Researcher: What is the target, and where does the binder sit on it?

Modeller: It is an acylphosphatase from Alphaproteobacteria. The binder, a nanobody, sits against a helix, the loop that follows it and the neighbouring strands. All structures and outcomes here are computed, so better and worse refer to predictions about the interface, not to measured affinities.

Researcher: The target sequence is: MTCLRVHVHGLVQGVGFRDFLMQSAGHHKLDGWVRNRADGSVEALVSGPTKAVELFVSHATQGPQGAKVSAVDLHNSEPPKDKGFIRRPSI

The starting nanobody is: EVQLVESGGGLVQPGRSLTLSCAASGFTVSTYLTGWYRQAPGKQRELVAAILGDDPYYADSVKGRFTISRDNAKNSIYLQMNSLRPEDTALYYCAALIKRRPYGMYWGQGTQVTVSS

A model of the two together, with the target as the first chain:
């Protein structure tokens, strides 16, 4: 089991990135959340089986149609309190 | 000191086969998620295939035609590409997700595959 904080940089807001990540997380039954940040990045917390979490990161590196991902930063993190993968407010 | 070096690209006719190789150094390929991405002109980079341990993943567009494999003794990964189509034309990148500082994706320089009559 692995929990990662994921920061996606580039042309990543306004292109359906959060919905794309929510769909990936739902398919693999991962826990966590996704949000936009004021610096233009997309941030996520993702928790679950290591192979599924790492595949989620691989899909985040591709991004949805229309995105241009320039960097993905990863940090180990504590797991979320609640099950499910939710959209959080932008900050 | 992480390096990924792709080779084996070239110009091939539709329906033919090609094998891409990626020699890795600075990490052990069996330990981390490794794989292949491709980028066609004017398109975003897309995940083609990945492997962690013995568990492969394939994008739907290549499933049944491409095979990813690993040779631990040579610290290398391979992409066998069969039944090549013009839409497979792209710059192919080897990549690895490595737990280091920084934790992240590490990339090779790419090898060009062109499928044309």
């Amino acid at each position: 089991m692995t929990c990662l904080r994921v920061h996606v940089h580039g042309l990543v807001q306004g292109v359906g990135f959060r919905d794309f990540l929510m769909q990936s997380a739902g398919h693999h039954k991962l826990d966590g959340w996704v949000r936009n940040r004021a610096d233009g990045s997309v941030e996520a917390l993702v928790s679950g089986p290591t192979k599924a979490v790492e595949l989620f990161v691989s899909h985040a590196t591709q991004g949805p149609q229309g995105a241009k991902v320039s960097a993905v930063d990863l940090h180990n993190s504590e797991p979320p309190k609640d099950k499910g993968f939710i959209r959080r407010p932008s900050i | 000191e992480v390096q990924l070096v792709e080779s084996g690209g070239g110009l091939v006719q539709p329906g033919r086969s090609l094998t891409l190789s990626c020699a890795a150094s600075g990490f052990t390929v069996s330990t981390y998620l490794t794989g292949w991405y491709r980028q066609a002109p004017g398109k975003q980079r897309e995940l083609v295939a990945a492997i962690l341990g013995d568990d492969p993943y394939y994008a739907d567009s290549v499933k049944g035609r491409f095979t990813i494999s690993r040779d631990n003794a040579k610290n290398s990964i391979y992409l066998q590409m069969n039944s090549l189509r013009p839409e497979d034309t792209a710059l192919y990148y080897c990549a690895a997700l490595i737990k280091r500082r920084p934790y992240g994706m590490y990339w090779g320089q790419g090898t060009q595959v062109t499928v044309s009559s």

Numbering is sequential along each chain, not an antibody scheme. How do the two meet?

Modeller: The nanobody's framework residues Y37, Q44, E46, L47 and W107 cover the target between S58 and P64. Its CDR1 and CDR2 face the helix, while CDR3 reaches both helix and strands.

Researcher: What happens with L52F and Y57F together in CDR2?

Modeller: The mutant is predicted to bind far worse, so the starting design remains the parent sequence. Binder L52 rests against target K51, while Y57 lies on target L55 and H59 and hydrogen-bonds to that histidine. Phenylalanine lacks tyrosine's hydroxyl, which may matter, but the mutant has no reliable placement and the substitutions cannot be separated.

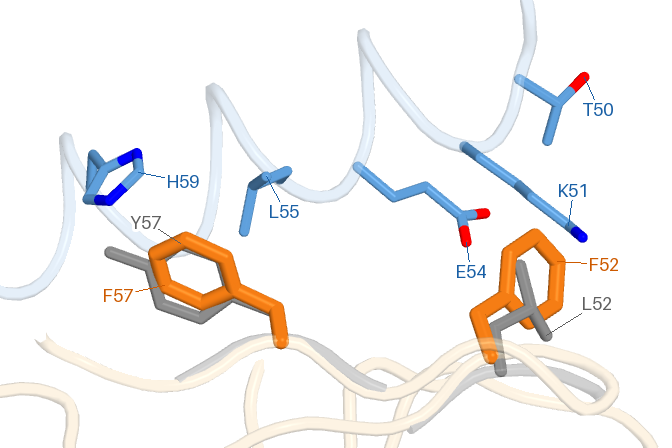
L52F and Y57F on the parent's pose near target T50, K51, E54, L55 and H59, with old side chains gray, new ones orange and target residues blue. Only one of the repeated predictions is pictured each time, with dashes for its possible hydrogen bonds; some don't hold up in repeat predictions, and the text doesn't count them.

Researcher: And D55W in CDR2 with Y103H in CDR3?

Modeller: Predicted binding is far worse, and neither is kept. In the parent sequence, D55 forms a salt bridge with target K51, and Y103 covers target L4 and L74. Removing the charge and putting a smaller, more polar ring by the leucines could both hurt, though the new contacts are uncertain.

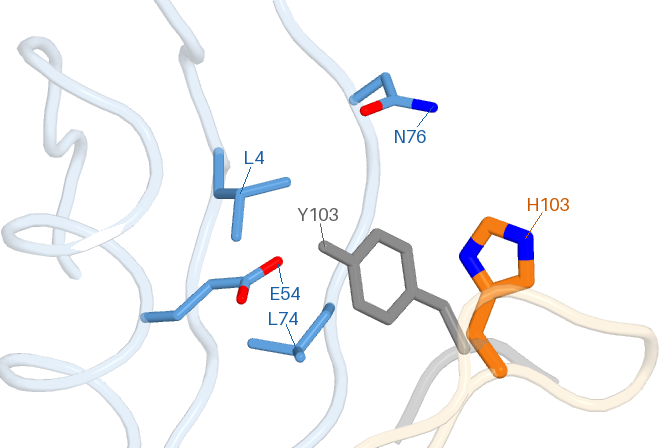
Y103H overlaid on the parent's pose, with target L4, E54, L74 and N76.

Researcher: What about L52F with P102E in CDR3?

Modeller: This pair is predicted to bind far better and becomes the parent sequence. Binder P102 has no lasting contact, whereas E102 lies against target H75 and N76 and hydrogen-bonds to the N76 backbone. The backbone of binder R101 also bonds to N76, and Y103 gains packing and a hydrogen bond with target E54. Binder F52 gives up leucine's contact with target K51 and only grazes E54. Replacing the rigid proline plausibly lets CDR3 settle along the strand, although this pair does not isolate that effect.

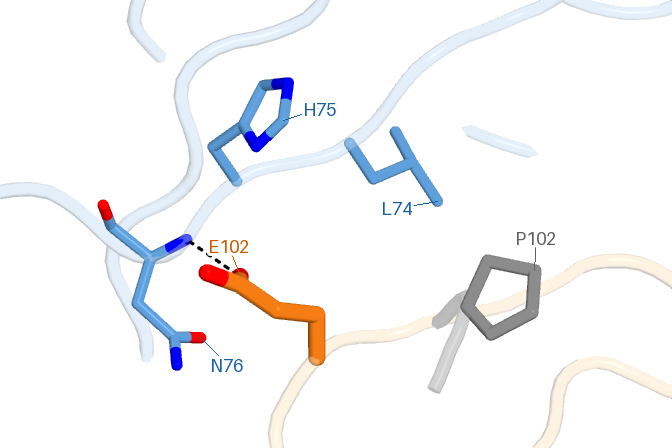
P102E with the old binder laid onto the new pose, beside target L74, H75 and N76.

Researcher: How does Y57F with E102T fare?

Modeller: It is predicted to bind much worse and is dropped. It removes the hydroxyl facing target H59 and shortens the side chain beside target H75 and N76. No dependable pose emerges to show which matters more.

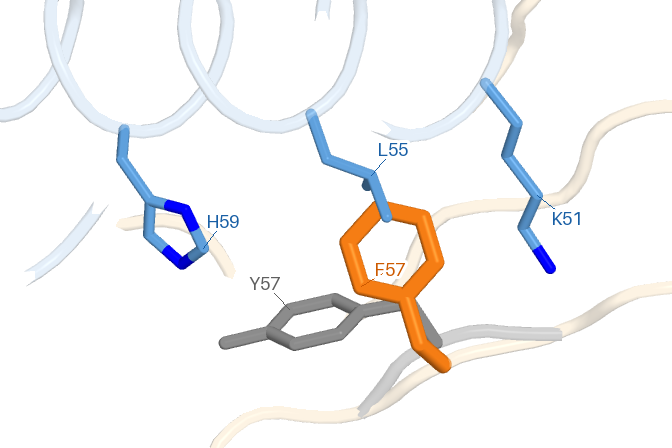
Y57F placed on the parent's pose, with target K51, L55 and H59.

Researcher: And E102T with the reversion F52L?

Modeller: The prediction is far worse binding, so the parent sequence stands. Binder L52 returns to target K51. Binder T102 hydrogen-bonds to both the backbone and side chain of target N76, but lacks glutamate's packing against H75 and N76. Hydrogen bonds may not make up for the longer side chain's contact.

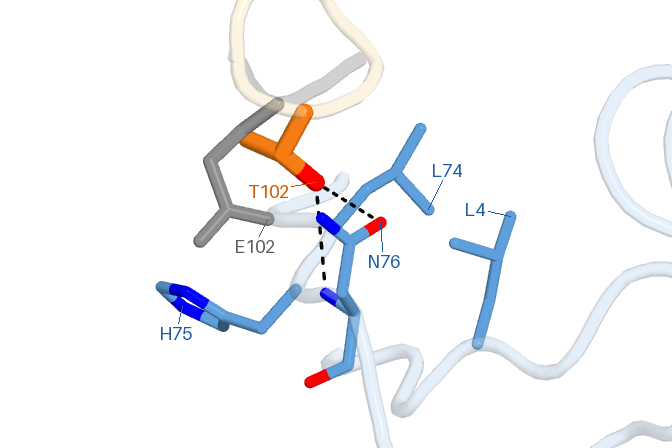
E102T beside target L4, L74, H75 and N76.

Researcher: What does K99Q in CDR3 do alone?

Modeller: It makes predicted binding far worse and is discarded. Binder K99 only brushes target N76, Q99 has no persistent contact, and binder Y37 loses its packing against target T61. These small changes do not explain so large a drop.

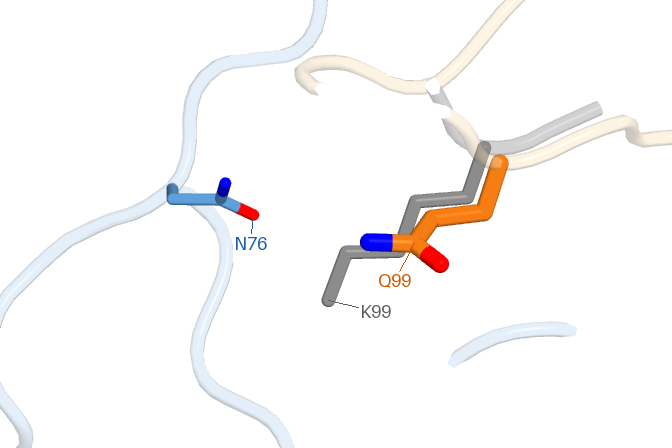
K99Q near target N76.

Researcher: And E102S alone?

Modeller: Serine is predicted to bind far worse, so glutamate stays. The contacts from position 102 to target H75 and N76 vanish, and binder E46 leaves target Q62. New contacts from binder F52 to target L55 and from binder Y103 to target T2 do not compensate. This isolates position 102, where serine seems too short to hold the strand.

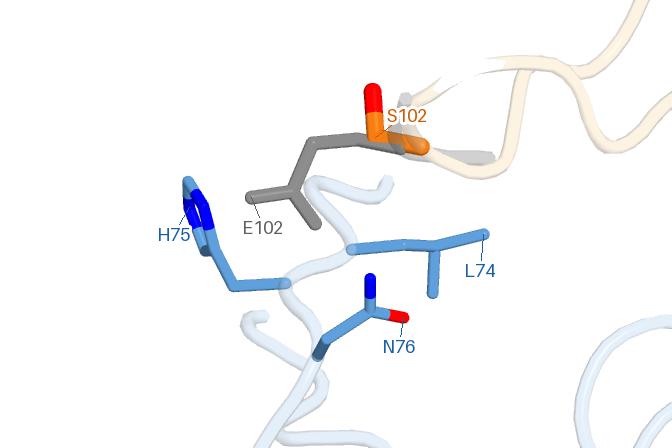
E102S beside target L74, H75 and N76.

Researcher: What about Y57A?

Modeller: Far worse binding is predicted, and tyrosine is retained. Alanine removes both the ring that covers target L55 and H59 and the hydroxyl that can bond to H59. With this substitution alone the nanobody cannot be placed reliably, which suggests Y57 is an anchor.

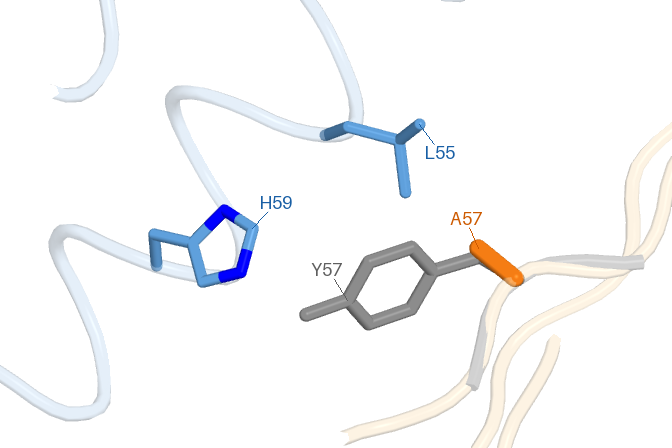
Y57A overlaid on the parent's pose, with target L55 and H59.

Researcher: Suppose D55G is combined with L97P in CDR3?

Modeller: That mutant is predicted to bind much worse and is set aside. In the parent sequence, D55 now only skims target K51, while L97 sits against target E54 and V57. Proline could distort the base of CDR3 and glycine could loosen CDR2, but there is no trustworthy pose to confirm either.

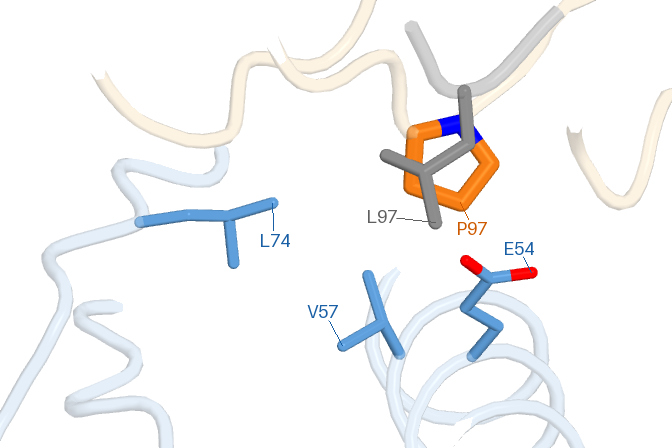
L97P with target E54, V57 and L74.

Researcher: And T31D in CDR1 with E102T?

Modeller: It is predicted to bind worse, leaving the parent sequence unchanged. Neither residue at binder position 31 keeps a contact. Binder T102 hydrogen-bonds to the backbone of target L74 and N76, but again lacks glutamate's packing against H75 and N76, a possible reason for the loss.

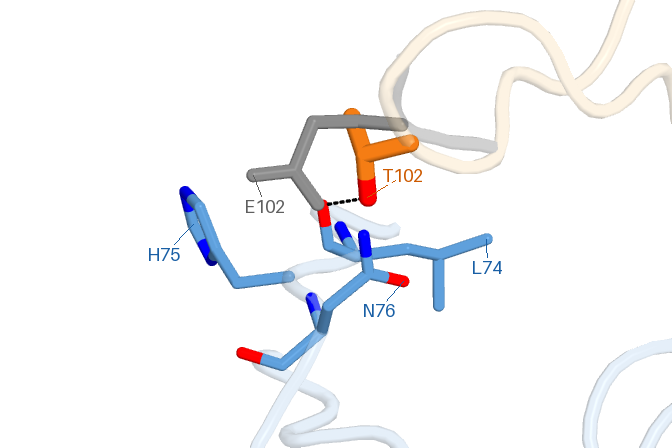
E102T with target L74, H75 and N76.

Researcher: What comes of D55L with Y103R?

Modeller: Modelled binding is far worse, so both are dropped. Binder Y103 lies against target L4, E54 and L74 and hydrogen-bonds to E54. Arginine might pair with that glutamate but probably suits the leucines poorly, and D55L removes a negative charge near target K51. The mutant's own contacts are unresolved.

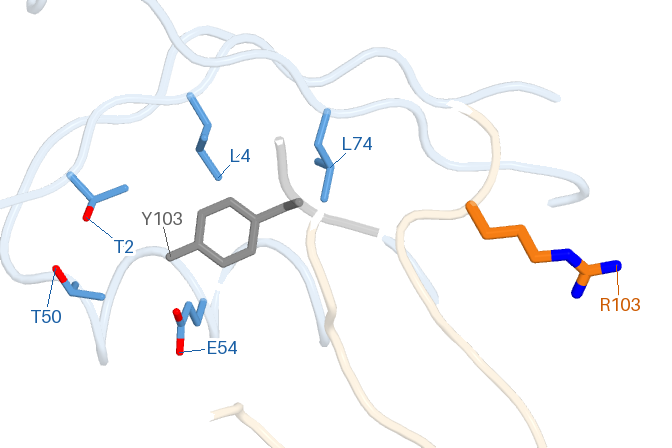
Y103R placed on the parent's pose, with target T2, L4, T50, E54 and L74.

Researcher: How about M105F in CDR3?

Modeller: It is predicted to bind better and is carried forward. Binder M105 rests only on target T61, whereas F105 reaches V57, S58, T61, V72 and L74. The broad hydrophobic ring appears to fill the space between helix and strand. Nearby, binder Y37 swaps packing for a hydrogen bond with target T61, and binder L97 leaves target V57.

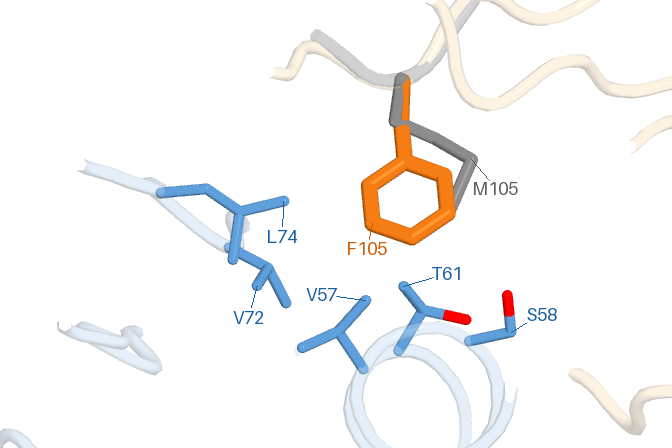
M105F among target V57, S58, T61, V72 and L74.

Researcher: And F52L with G104K in CDR3?

Modeller: Better binding is predicted, making this the parent sequence. Where F52 only grazes target E54, L52 settles against target K51 and L55. Neither glycine nor lysine at binder position 104 holds a contact. Leucine may fit the helix more closely, but F52L also appears in a losing pair with E102T, and an indirect contribution from K104 is possible.

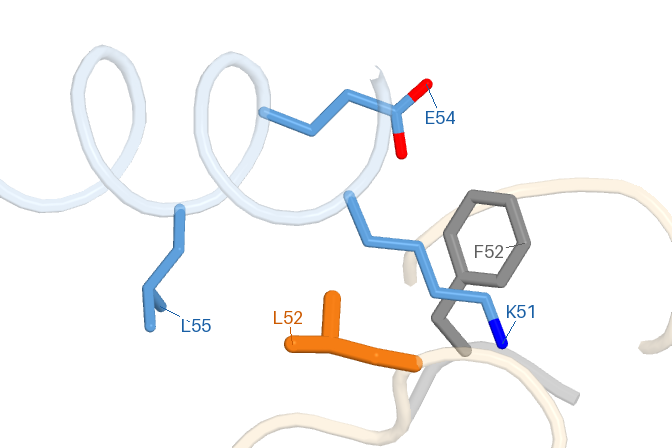
F52L beside target K51, E54 and L55.

Researcher: What happens with L33K in CDR1 and R101E in CDR3?

Modeller: The mutant is predicted to bind far worse and is not kept. Binder L33 lightly touches target E54, L55 and S58, while K33 lies against E54. Binder E101 keeps the backbone bond to target N76, but E102 loses a hydrogen bond to N76, and F105 loses contact with target V72. Adjacent glutamates might unsettle CDR3, or the lysine might be costly to bury.

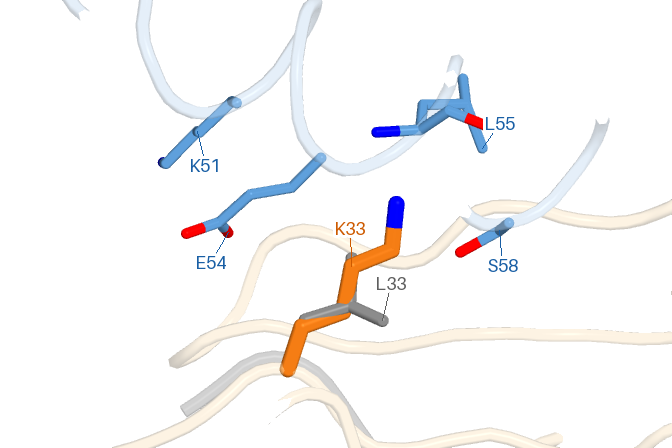
L33K with target K51, E54, L55 and S58.

Researcher: And R101H with F105K?

Modeller: Predicted binding becomes much worse, so the parent sequence holds. Binder R101 bonds to target N76 through its backbone, which histidine could also do. F105K puts a charge where the ring meets target V57, V72 and L74. That seems the likelier cause, but the mutant has no reliable pose and neither substitution is isolated.

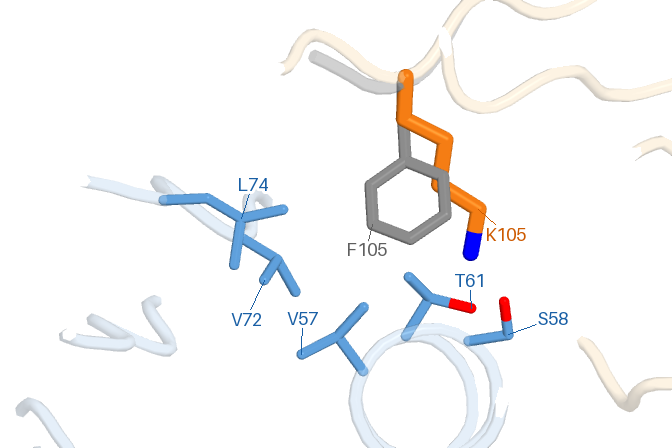
F105K overlaid on the parent's pose, with target V57, S58, T61, V72 and L74.

Researcher: What about L33E with L97F?

Modeller: These are predicted to bind far worse and are discarded. Both binder leucines lie by target E54. A glutamate could repel it, and a phenylalanine could crowd the helix, though the mutant's placement is too uncertain to tell.

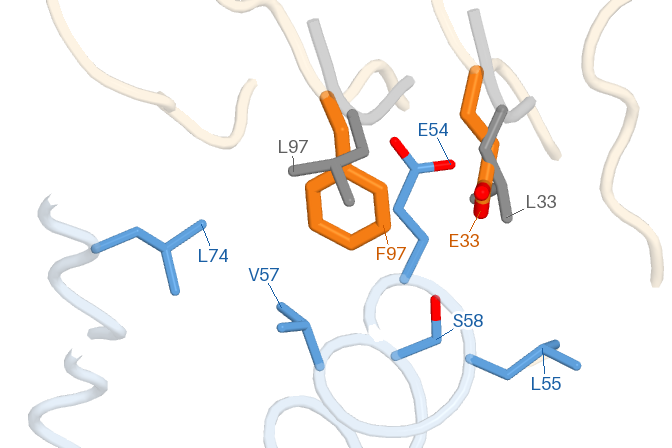
L97F and L33E with target E54, L55, V57, S58 and L74.

Researcher: And E102S with F105Q?

Modeller: The prediction is far worse binding, and neither is adopted. Binder S102 loses glutamate's hold on target H75 and N76, and Q105 keeps none of the ring's contacts. Binder Y37 also loses its bond to target T61 and L47 its contact with target H59, although L97 regains target V57. Two supports for CDR3 seem to go at once.

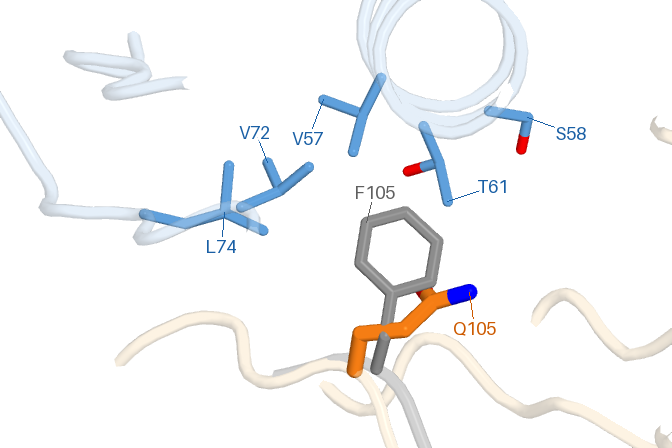
F105Q beside target V57, S58, T61, V72 and L74.

Researcher: Which design comes out best overall?

Modeller: The one carrying P102E, G104K and M105F, with L52 restored. It has a confidently modelled interface and is predicted to bind far better than the start. Its sequence is: EVQLVESGGGLVQPGRSLTLSCAASGFTVSTYLTGWYRQAPGKQRELVAAILGDDPYYADSVKGRFTISRDNAKNSIYLQMNSLRPEDTALYYCAALIKRREYKFYWGQGTQVTVSS

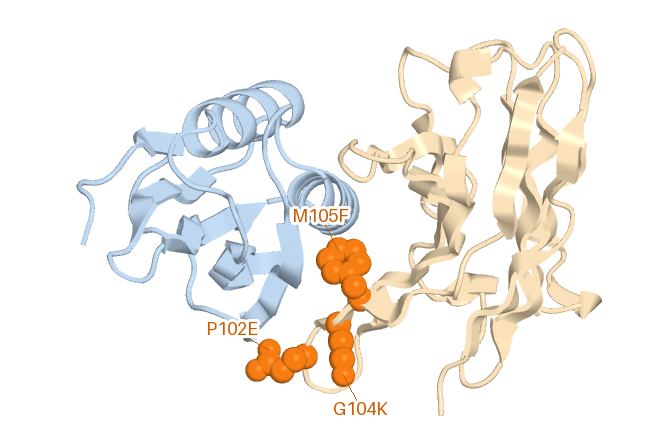
The whole final complex, with the target pale blue, the binder pale orange and side chains that differ from the start as orange spheres.

Researcher: So what does this target want from a binder?

Modeller: The predictions favor a CDR3 that spans helix and strand, with glutamate at 102 against target H75 and N76, tyrosine at 103 over target L4, L74 and E54, and a hydrophobic ring at 105 among target V57, V72 and L74. Along the helix, they favor tyrosine at 57 against target L55 and H59, with leucines at 52 and 97. Framework Y37, Q44, E46, L47 and W107 hold the helix end and loop, though no substitution tests them.

Single substitutions support binder Y57, E102, F105 and, for unclear reasons, K99, while the other preferences rest on pairs. The predictions disfavor shortening 57 or 102 and, less certainly, polar side chains at 105, charges at 33, histidine or arginine at 103, and proline or a bulky ring at 97.